# Varying an antibody Fv against a DUF2508 protein

The target is a DUF2508 domain-containing protein from Bacillota: MNKRKQNKYSMLTEGEKLLLAIQEIQTRLICARQGFEAATDEALVDSYIFEITALQKKYDFFLKTAKEMGLTMPFRKIG

The starting Fv, with heavy (HC) and light (LC) chains each numbered sequentially: VH: QVQLQESGPGLVKPSETLSLTCTVSGFSVSKYNLHWVRQAPGKGLEWLGVIYLRGRTIYNTPFTSRLTISVDTSKNQFSLKLSSVTAADTAVYYCARGSGNILYHWGQGTLVTVSS VL: EIVLTQSPDFQSVTPKEKVTITCRASQLVMNFLHWYQQKPDQSPKLLIKHVSQLLSGIPSRFSGSGSGTDFTLTINSLEAEDAATYYCQQTFFLLTTFGQGTKLEIK

Here is the predicted structure of the unmutated complex.
């Protein structure tokens, strides 16, 4: 029981690390989308578009990589 | 009151360019994200694209080579041009004002028929 | 492309009944799922944003639920004026998409 709680990030498989990275990108996309919806300043809107575009490209690449590795993404409901 | 109104020719010949203008009131075109959406008769909504503040555009994938969205701030208008039209482009065309990509305000729509 | 699949495509319903419409996304869209109503010969109207947030002036008989990929619009005691086509929209991706629509008719 206590040994399970002592697992470290460095003990994770490459597949598990990839799935955690995908979840982090999802969180960052959510935050950027919320900011984009609220933004009324021209420079800020443009900044969110660039940020979202970059995150979506990385997300698409990591999802493709996960599919090639045969991984299934566990979905956790938000809110 | 926020209002949007589409205008332009109701009939366009195949291979020509469909051109529409959205005239707005109650807000400035320079302050909001401005969208075009269409609906073929009896079909669902199809998002065409958006022009963001400062003129950056994003177009739906099937339209990237044919679609131009532009803004005229002096007239408080924005426009759509769709080149090389076919009968498949027959639809009601809506302009809409967005907050992000959520479409809070819509025009009445205008039917454009593509026919010989 | 993110495909939103609505169910059913069409439903004939009796007034005062509870109506449920579903929207399923082909990828996670989180809570960036919105609902529009389009009455015959009218432009679409935003009803609900972010899954469950009713717009001002929308009757409380409308509600939304779901998360991630599976979403539901509920009309809790249908009124004759609710005869319309309903669309879901995702805005999680910059290339926003609409569902194919669900048409509700009265009786």
């Amino acid at each position: 029981m206590n040994k399970r709680k002592q697992n470290k990030y460095s003990m994770l498989t490459e597949g598990e690390k990839l799935l955690l990275a995908i979840q982090e990108i999802q969180t960052r996309l959510i935050c950027a989308r919320q900011g984009f919806e609220a933004a009324t300043d021209e420079a800020l809107v443009d900044s969110y578009i660039f940020e979202i575009t970059a995150l979506q490209k990385k997300y698409d690449f990591f999802l493709k990589t996960a599919k090639e590795m045969g991984l299934t993404m566990p979905f956790r409901k938000i809110g | 009151q926020v209002q949007l109104q589409e205008s332009g020719p109701g009939l366009v010949k195949p291979s020509e360019t469909l051109s529409l203008t959205c005239t707005v009131s109650g807000f400035s075109v320079s302050k909001y994200n401005l969208h075009w959406v269409r609906q073929a008769p009896g079909k669902g909504l199809e998002w065409l694209g958006v022009i963001y503040l400062r003129g950056r555009t994003i177009y739906n994938t099937p339209f990237t080579s044919r679609l131009t969205i532009s803004v005229d701030t002096s007239k408080n208008q924005f426009s759509l041009k769709l080149s090389s039209v076919t009968a498949a482009d027959t639809a009601v065309y809506y302009c809409a004002r967005g907050s992000g990509n959520i479409l809070y305000h819509w025009g009445q729509g205008t039917l454009v028929t593509v026919s010989s | 492309e993110i495909v939103l699949t609505q169910s059913p495509d069409f439903q004939s319903v009796t007034p005062k009944e509870k109506v449920t419409i579903t929207c399923r996304a082909s990828q996670l869209v989180m809570n960036f799922l919105h609902w529009y109503q389009q009455k015959p010969d009218q432009s679409p109207k935003l009803l609900i944003k972010h899954v469950s947030q009713l717009l001002s002036g929308i009757p409380s008989r409308f509600s939304g639920s779901g998360s991630g990929t599976d979403f539901t619009l509920t009309i809790n005691s249908l009124e004759a004026e609710d005869a319309a086509t309903y669309y879901c929209q995702q805005t999680f991706f910059l290339l926003t998409t609409f569902g194919q629509g669900t048409k509700l008719e009265i009786k």

All structures and outcomes here are computed predictions, plausible but never checked by measurement.

## Round 1: HC N33->H + LC L28->S

HC N33, in CDR-H1, has no consistent contact with the target, while LC L28, in CDR-L1, rests against target F75. Predicted effect of the two substitutions on the binder's hold: neither tighter nor looser.

HC H33 reaches target F36 and V45, but the small LC S28 lets go of F75. A gain may be cancelling a loss, or neither may matter much. The starting sequence remains the working design.

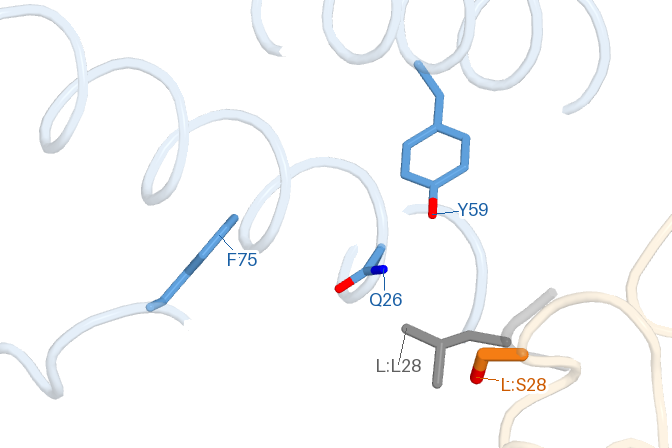
LC L28->S near target Q26, Y59 and F75, with the old side chain in gray, the new one in orange and target residues in blue. Throughout, dashed lines are the polar contacts of just the one model drawn; the text counts only contacts that most of the models share.

## Round 2: HC S99->Y

HC S99, in CDR-H3, hydrogen-bonds to the backbone of target E37. HC S99->Y is predicted to be binding-neutral.

The tyrosine loses the bond and only grazes E37, which suggests that this bond is dispensable. Serine stays.

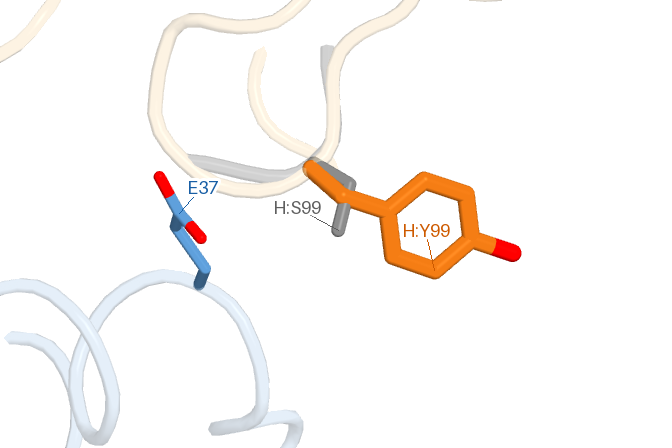
HC S99->Y beside target E37.

## Round 3: LC H50->Y

LC H50, in CDR-L2, also hydrogen-bonds to target E37. With LC H50->Y, the binder is expected to bind the target just as before.

The tyrosine makes only a glancing contact, while HC I102 settles against E37 and may make up for the missing bond. The working design is unchanged.

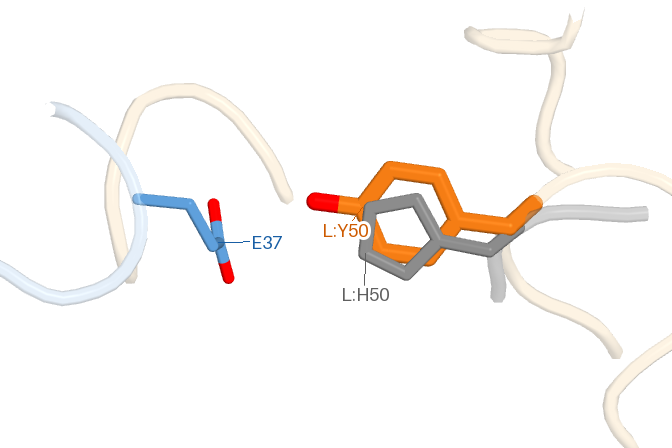
LC H50->Y next to target E37.

## Round 4: HC S99->T + LC F32->V

HC S99 bonds to the target E37 backbone, and the ring of LC F32, in CDR-L1, spans target I30, R33, Q34 and E37. Here is the call for this pair: predicted binding is flat.

HC T99 merely brushes E37, and LC V32 keeps only R33. The contacts do not explain why so much can be lost without apparent cost. Neither substitution is kept.

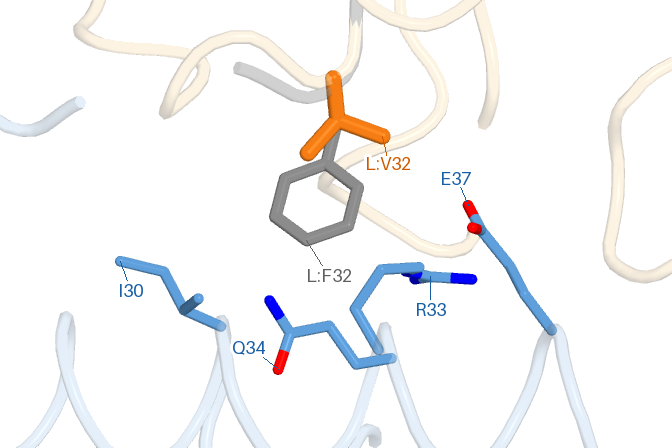
LC F32->V with target I30, R33, Q34 and E37.

## Round 5: LC M30->Q + LC F92->W

LC M30, in CDR-L1, lies against target Q26, I30 and I78. LC F92, in CDR-L3, contacts target L29 and bonds through its own backbone to target R33. The affinity prediction for the pair shows no departure from the working design.

LC W92 retains those contacts and adds packing against I30 and R33, whereas the more polar LC Q30 holds only I30. Elsewhere, HC R54 meets target D46. The two substitutions could be pulling in opposite directions, but this round cannot separate them. The pair is set aside.

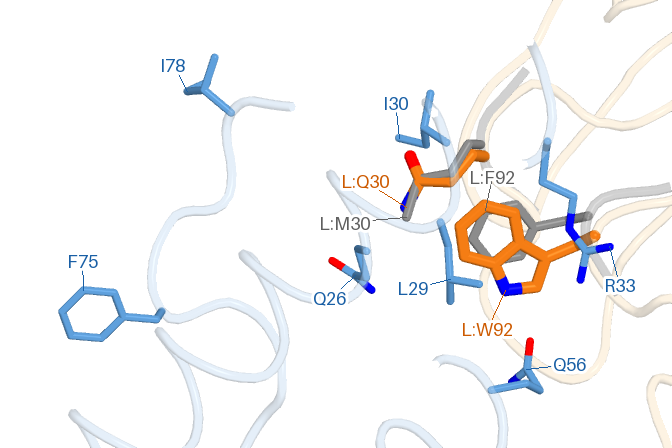
LC M30->Q + LC F92->W among target residues including Q26, L29, I30, R33 and I78.

## Round 6: HC Y52->W

HC Y52, in CDR-H2, sits on the hydrophobic target residues F36 and I49. The HC Y52->W variant, set against the working design, is modelled as an equivalent binder.

Tryptophan keeps both contacts and adds target V45. A larger ring apparently offers no net benefit here, and it is not adopted.

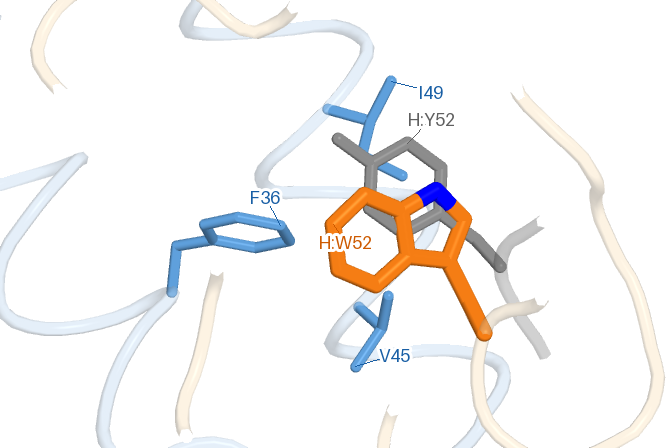
HC Y52->W facing target F36, V45 and I49.

## Round 7: LC L94->E

LC L94, in CDR-L3, makes nonpolar contact with target F36 and I52. Change: LC L94->E. Computed effect on the binder's grip: neither tighter nor looser.

The glutamate exchanges that packing for a hydrogen bond to target T53. HC R56 also bonds to T53, giving up its salt bridge with target D46, while HC R54 contacts D46 and HC I102 contacts target E37. This rearrangement may compensate for the lost leucine contacts. Leucine is retained.

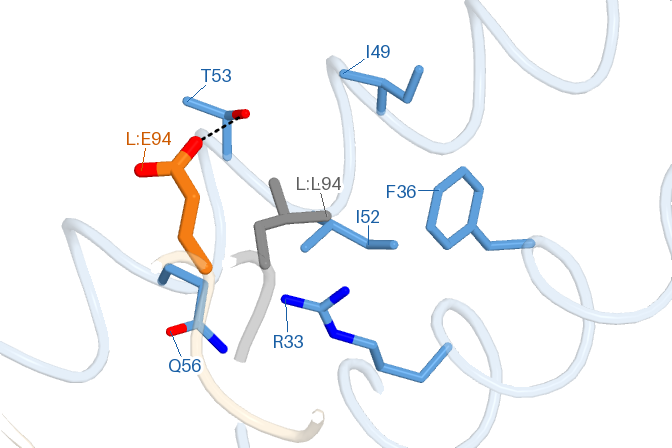
LC L94->E amid target residues including F36, I52 and T53.

## Round 8: LC F92->W

LC F92, with its ring on target L29 and its backbone bonded to target R33, now changes alone. LC F92->W is a predicted gain for binding.

The indole covers target L29, I30, R33 and Y59, and the backbone bond survives. Broader burial of this helical surface is the likely benefit. In hindsight, LC M30->Q probably masked that benefit in round 5. LC W92 joins the working design.

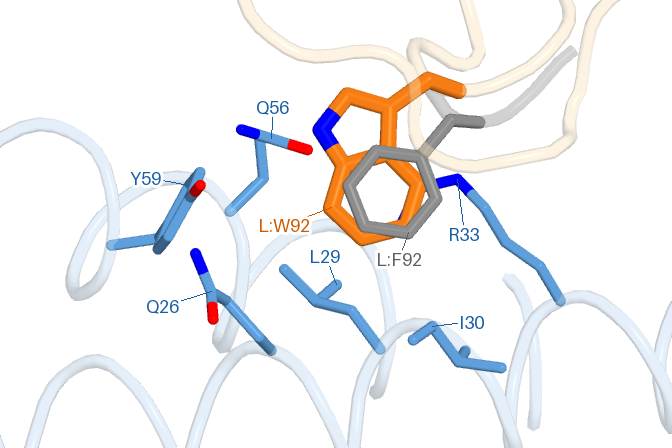
LC F92->W with target residues including L29, I30, R33 and Y59.

## Round 9: HC Y52->W

The substitution of HC Y52, seen earlier against target F36 and I49, returns with LC W92 in place. With HC Y52->W, the model suggests that the binder may well bind just as before.

This time the tryptophan lies on target V45 and I49 rather than F36. Extra bulk again seems to bring nothing, and the working design stands.

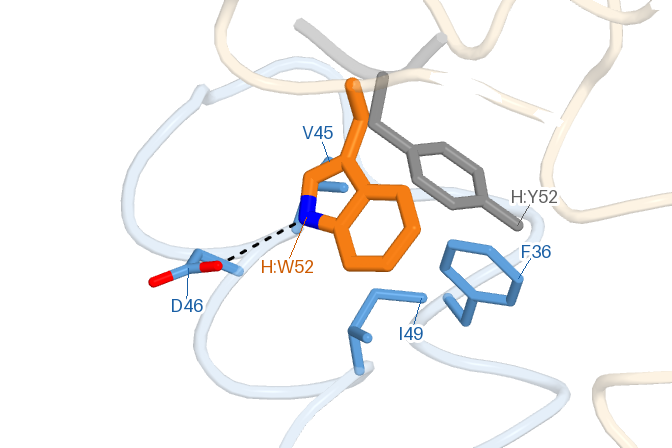
HC Y52->W near target F36, V45, D46 and I49.

## Round 10: HC R54->H

HC R54, in CDR-H2, leans on the acidic target residues E42 and D46. The computed call for HC R54->H is that binding is flat.

Histidine touches and hydrogen-bonds to D46 but leaves E42. The even trade suggests that a long, positively charged side chain is not essential here, despite the acids. The substitution is not carried forward.

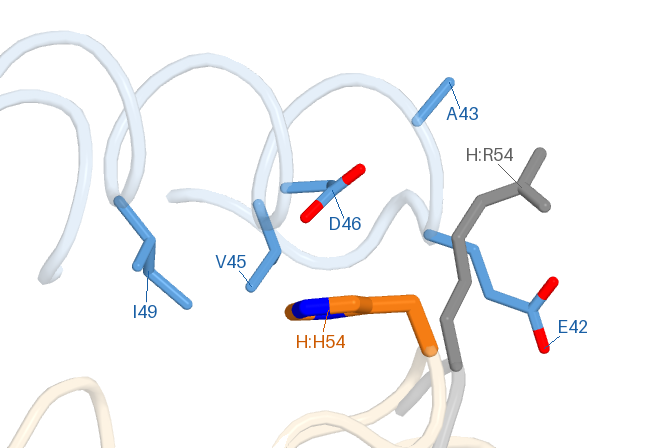
HC R54->H beside target residues including E42 and D46.

## Round 11: LC W92->Y + LC L94->V

LC W92 covers target L29, I30, R33 and Y59, and LC L94 contacts target F36 and I52. Predicted affinity for the double substitution: a steep decline from the working design.

The model cannot place this variant reliably on the target, so there are no new contacts to interpret. Shrinking two CDR-L3 side chains at once may remove too much packing, though neither can be blamed individually. Both substitutions are dropped.

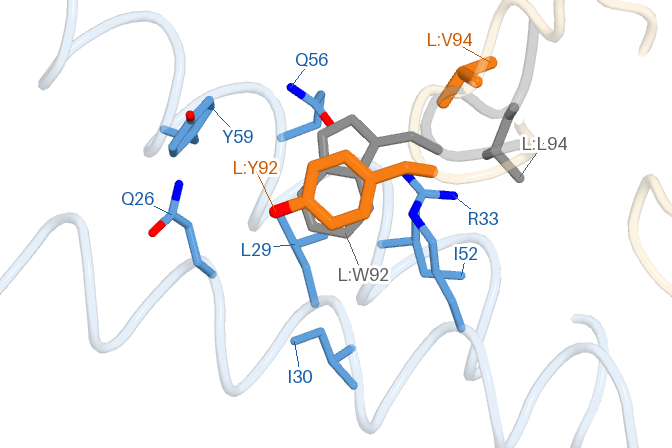
LC W92->Y + LC L94->V, shown with target residues including L29, R33, I52 and Y59.

## Round 12: HC N101->Q

HC N101, in CDR-H3, only skims target F36. Set against the working design, the HC N101->Q variant is predicted to be a stronger binder.

Glutamine rests on F36 and hydrogen-bonds to target R33. Its extra methylene probably lets the same amide group reach a partner that asparagine cannot. HC Q101 is carried forward.

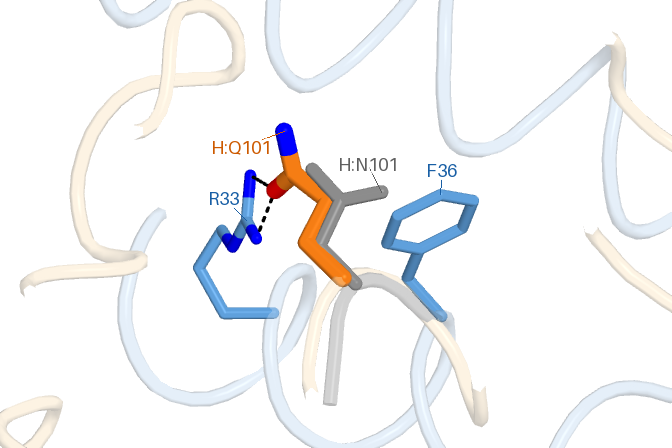
HC N101->Q with target R33 and F36.

## Round 13: LC M30->V + LC F32->Y

LC M30 contacts target Q26, I30 and I78, and LC F32 now lies on target I30 and R33. Modelled effect of replacing both on the binder's hold: looser.

LC V30 keeps only I30 and LC Y32 only R33. LC N31 also loses I78, although LC W92 regains a backbone bond to R33 that comes and goes between models. Thinner CDR-L1 packing is a plausible cause, with each substitution's share unknown. The working design keeps its methionine and phenylalanine.

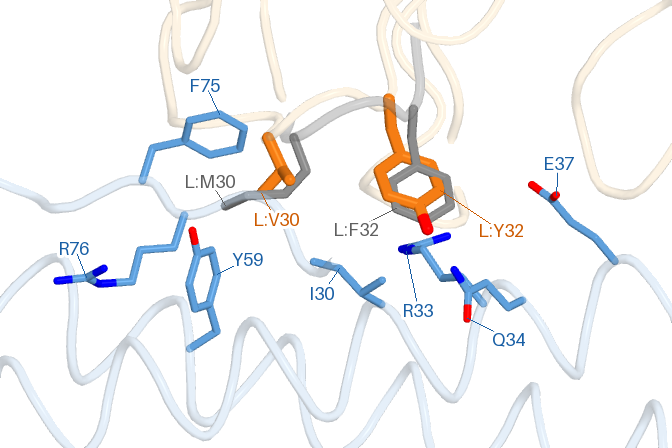
LC M30->V + LC F32->Y near target residues including I30 and R33.

## Round 14: LC L28->I

In the working design, LC L28 has only faint contact with target Q26, Y59 and M73. LC L28->I is computed to be binding-neutral.

Isoleucine settles on target F75, while LC W92 slips off Y59. One hydrophobic contact seems to replace another, and leucine stays.

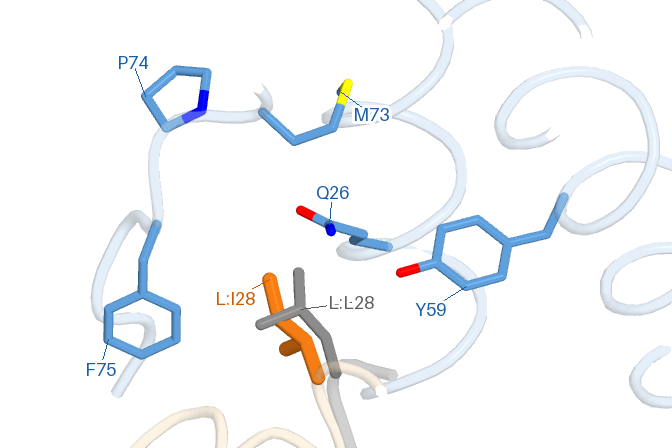
LC L28->I with target Q26, Y59, M73, P74 and F75.

## Round 15: LC Q27->K + LC H50->Y

LC Q27, in CDR-L1, lightly brushes target Y59 and L63, and LC H50 hydrogen-bonds to target E37. With these substitutions, the binder is expected to bind the target less avidly.

LC Y50 still bonds to E37, but LC K27 finds no lasting partner. LC M30 loses target I30, and LC W92 loses Y59. The neutral result for LC H50->Y in round 3 casts suspicion on the lysine, although the background has changed since then. The pair is discarded.

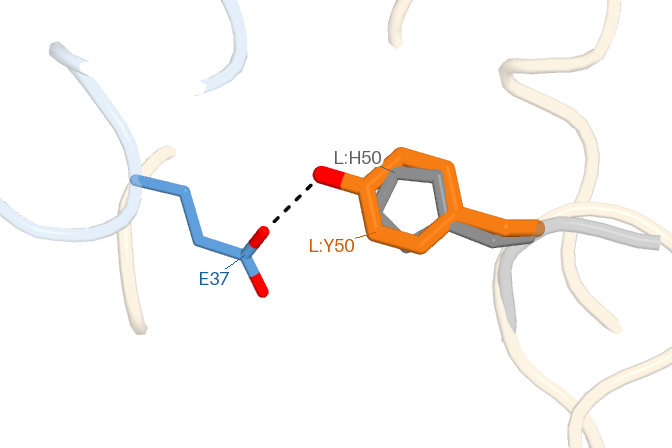
LC H50->Y alongside target E37.

## Round 16: HC R54->S + LC F93->T

HC R54 now forms a salt bridge with target E42, and LC F93, in CDR-L3, rests on target Q56. Here is the call for the pair: predicted binding is up.

HC S54 fits against target E42 and D46 and hydrogen-bonds to D46, while LC T93 just grazes target R33 and Q56. HC L53 gains target T40, and the LC W92 backbone bond to R33 reappears. Smaller side chains may let the loops seat more closely, but the credit cannot be divided. Both enter the working design.

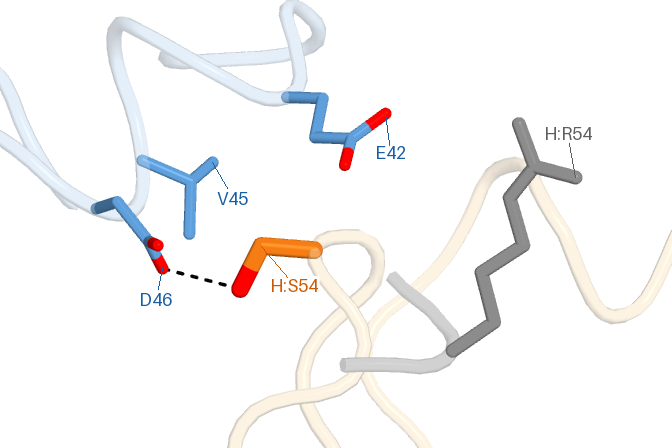
HC R54->S near target E42, V45 and D46, with the previous binder superimposed on the new pose.

## Round 17: HC Y52->A + HC G100->A

HC Y52 covers target F36, V45 and I49, whereas HC G100, in CDR-H3, scarcely reaches target F36 and E37. Predicted affinity with both alanines: an improvement over the working design.

HC A52 has little contact with V45 and I49, but the new methyl of HC A100 sits on F36 and E37. HC R56, I58 and I102 gain packing on target D46, I49 and E37, respectively. HC Q101 leaves F36, and LC W92 loses its backbone bond to target R33. Removing the ring may let neighbors close in as the methyl fills a gap, though neither substitution is tested alone. Both are kept.

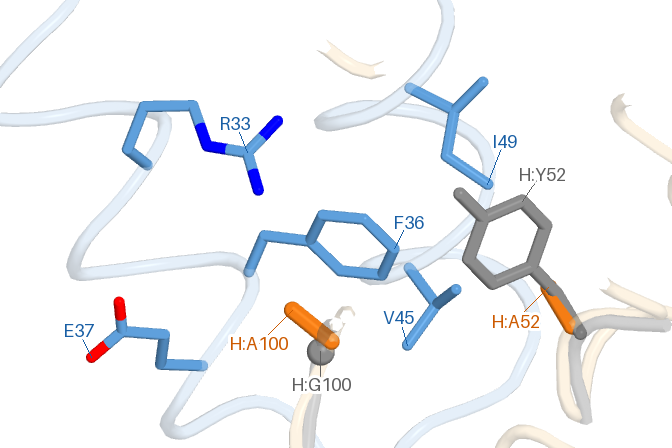
HC Y52->A + HC G100->A with target R33, F36, E37, V45 and I49.

## The final design and what the target favors

The best design overall carries HC Y52->A + HC R54->S + HC G100->A + HC N101->Q + LC F92->W + LC F93->T. It is predicted to bind far better than the start, and its interface is modelled with confidence.

Final sequence: VH: QVQLQESGPGLVKPSETLSLTCTVSGFSVSKYNLHWVRQAPGKGLEWLGVIALSGRTIYNTPFTSRLTISVDTSKNQFSLKLSSVTAADTAVYYCARGSAQILYHWGQGTLVTVSS VL: EIVLTQSPDFQSVTPKEKVTITCRASQLVMNFLHWYQQKPDQSPKLLIKHVSQLLSGIPSRFSGSGSGTDFTLTINSLEAEDAATYYCQQTWTLLTTFGQGTKLEIK

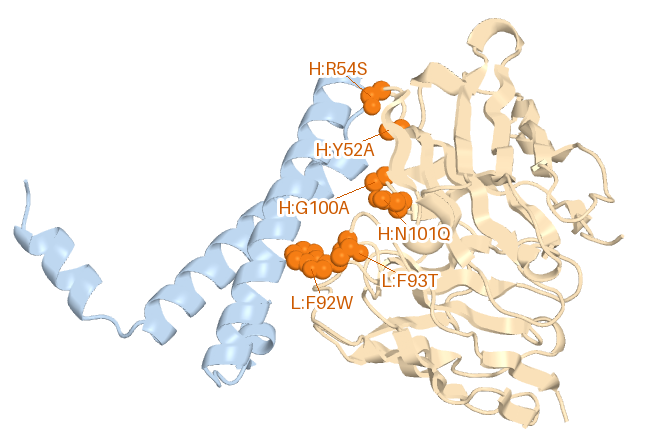
The whole final complex, with the target in pale blue, the binder in pale orange and side chains that differ from the start as orange spheres.

The predictions favor broad hydrophobic coverage of the target helix bearing Q26, L29, I30 and R33. Tryptophan at LC 92 is the best-supported choice there, flanked by LC M30 and F32, while LC L94 covers target F36 and I52. Target R33 also takes hydrogen bonds from the LC T91 backbone and from HC 101, where glutamine is preferred to the shorter asparagine. Target E37 is met by HC S99, A100 and I102 and by LC H50, although the bonds from HC S99 and LC H50 each appear expendable.

Around target E42, V45, D46 and I49, the models favor a compact CDR-H2, with nonpolar HC L53 and I58, a small hydrogen-bonding residue at HC 54, and HC R56 forming a salt bridge to D46. The small residues are supported only as pairs: HC S54 with LC T93, and HC A52 with HC A100.

The predictions argue against shrinking LC 92 and 94 together, and against the combinations LC M30->V + LC F32->Y and LC Q27->K + LC H50->Y, both of which thin the packing around target I30. They also give no reason to enlarge HC 52, where a bigger ring leaves expected binding unchanged.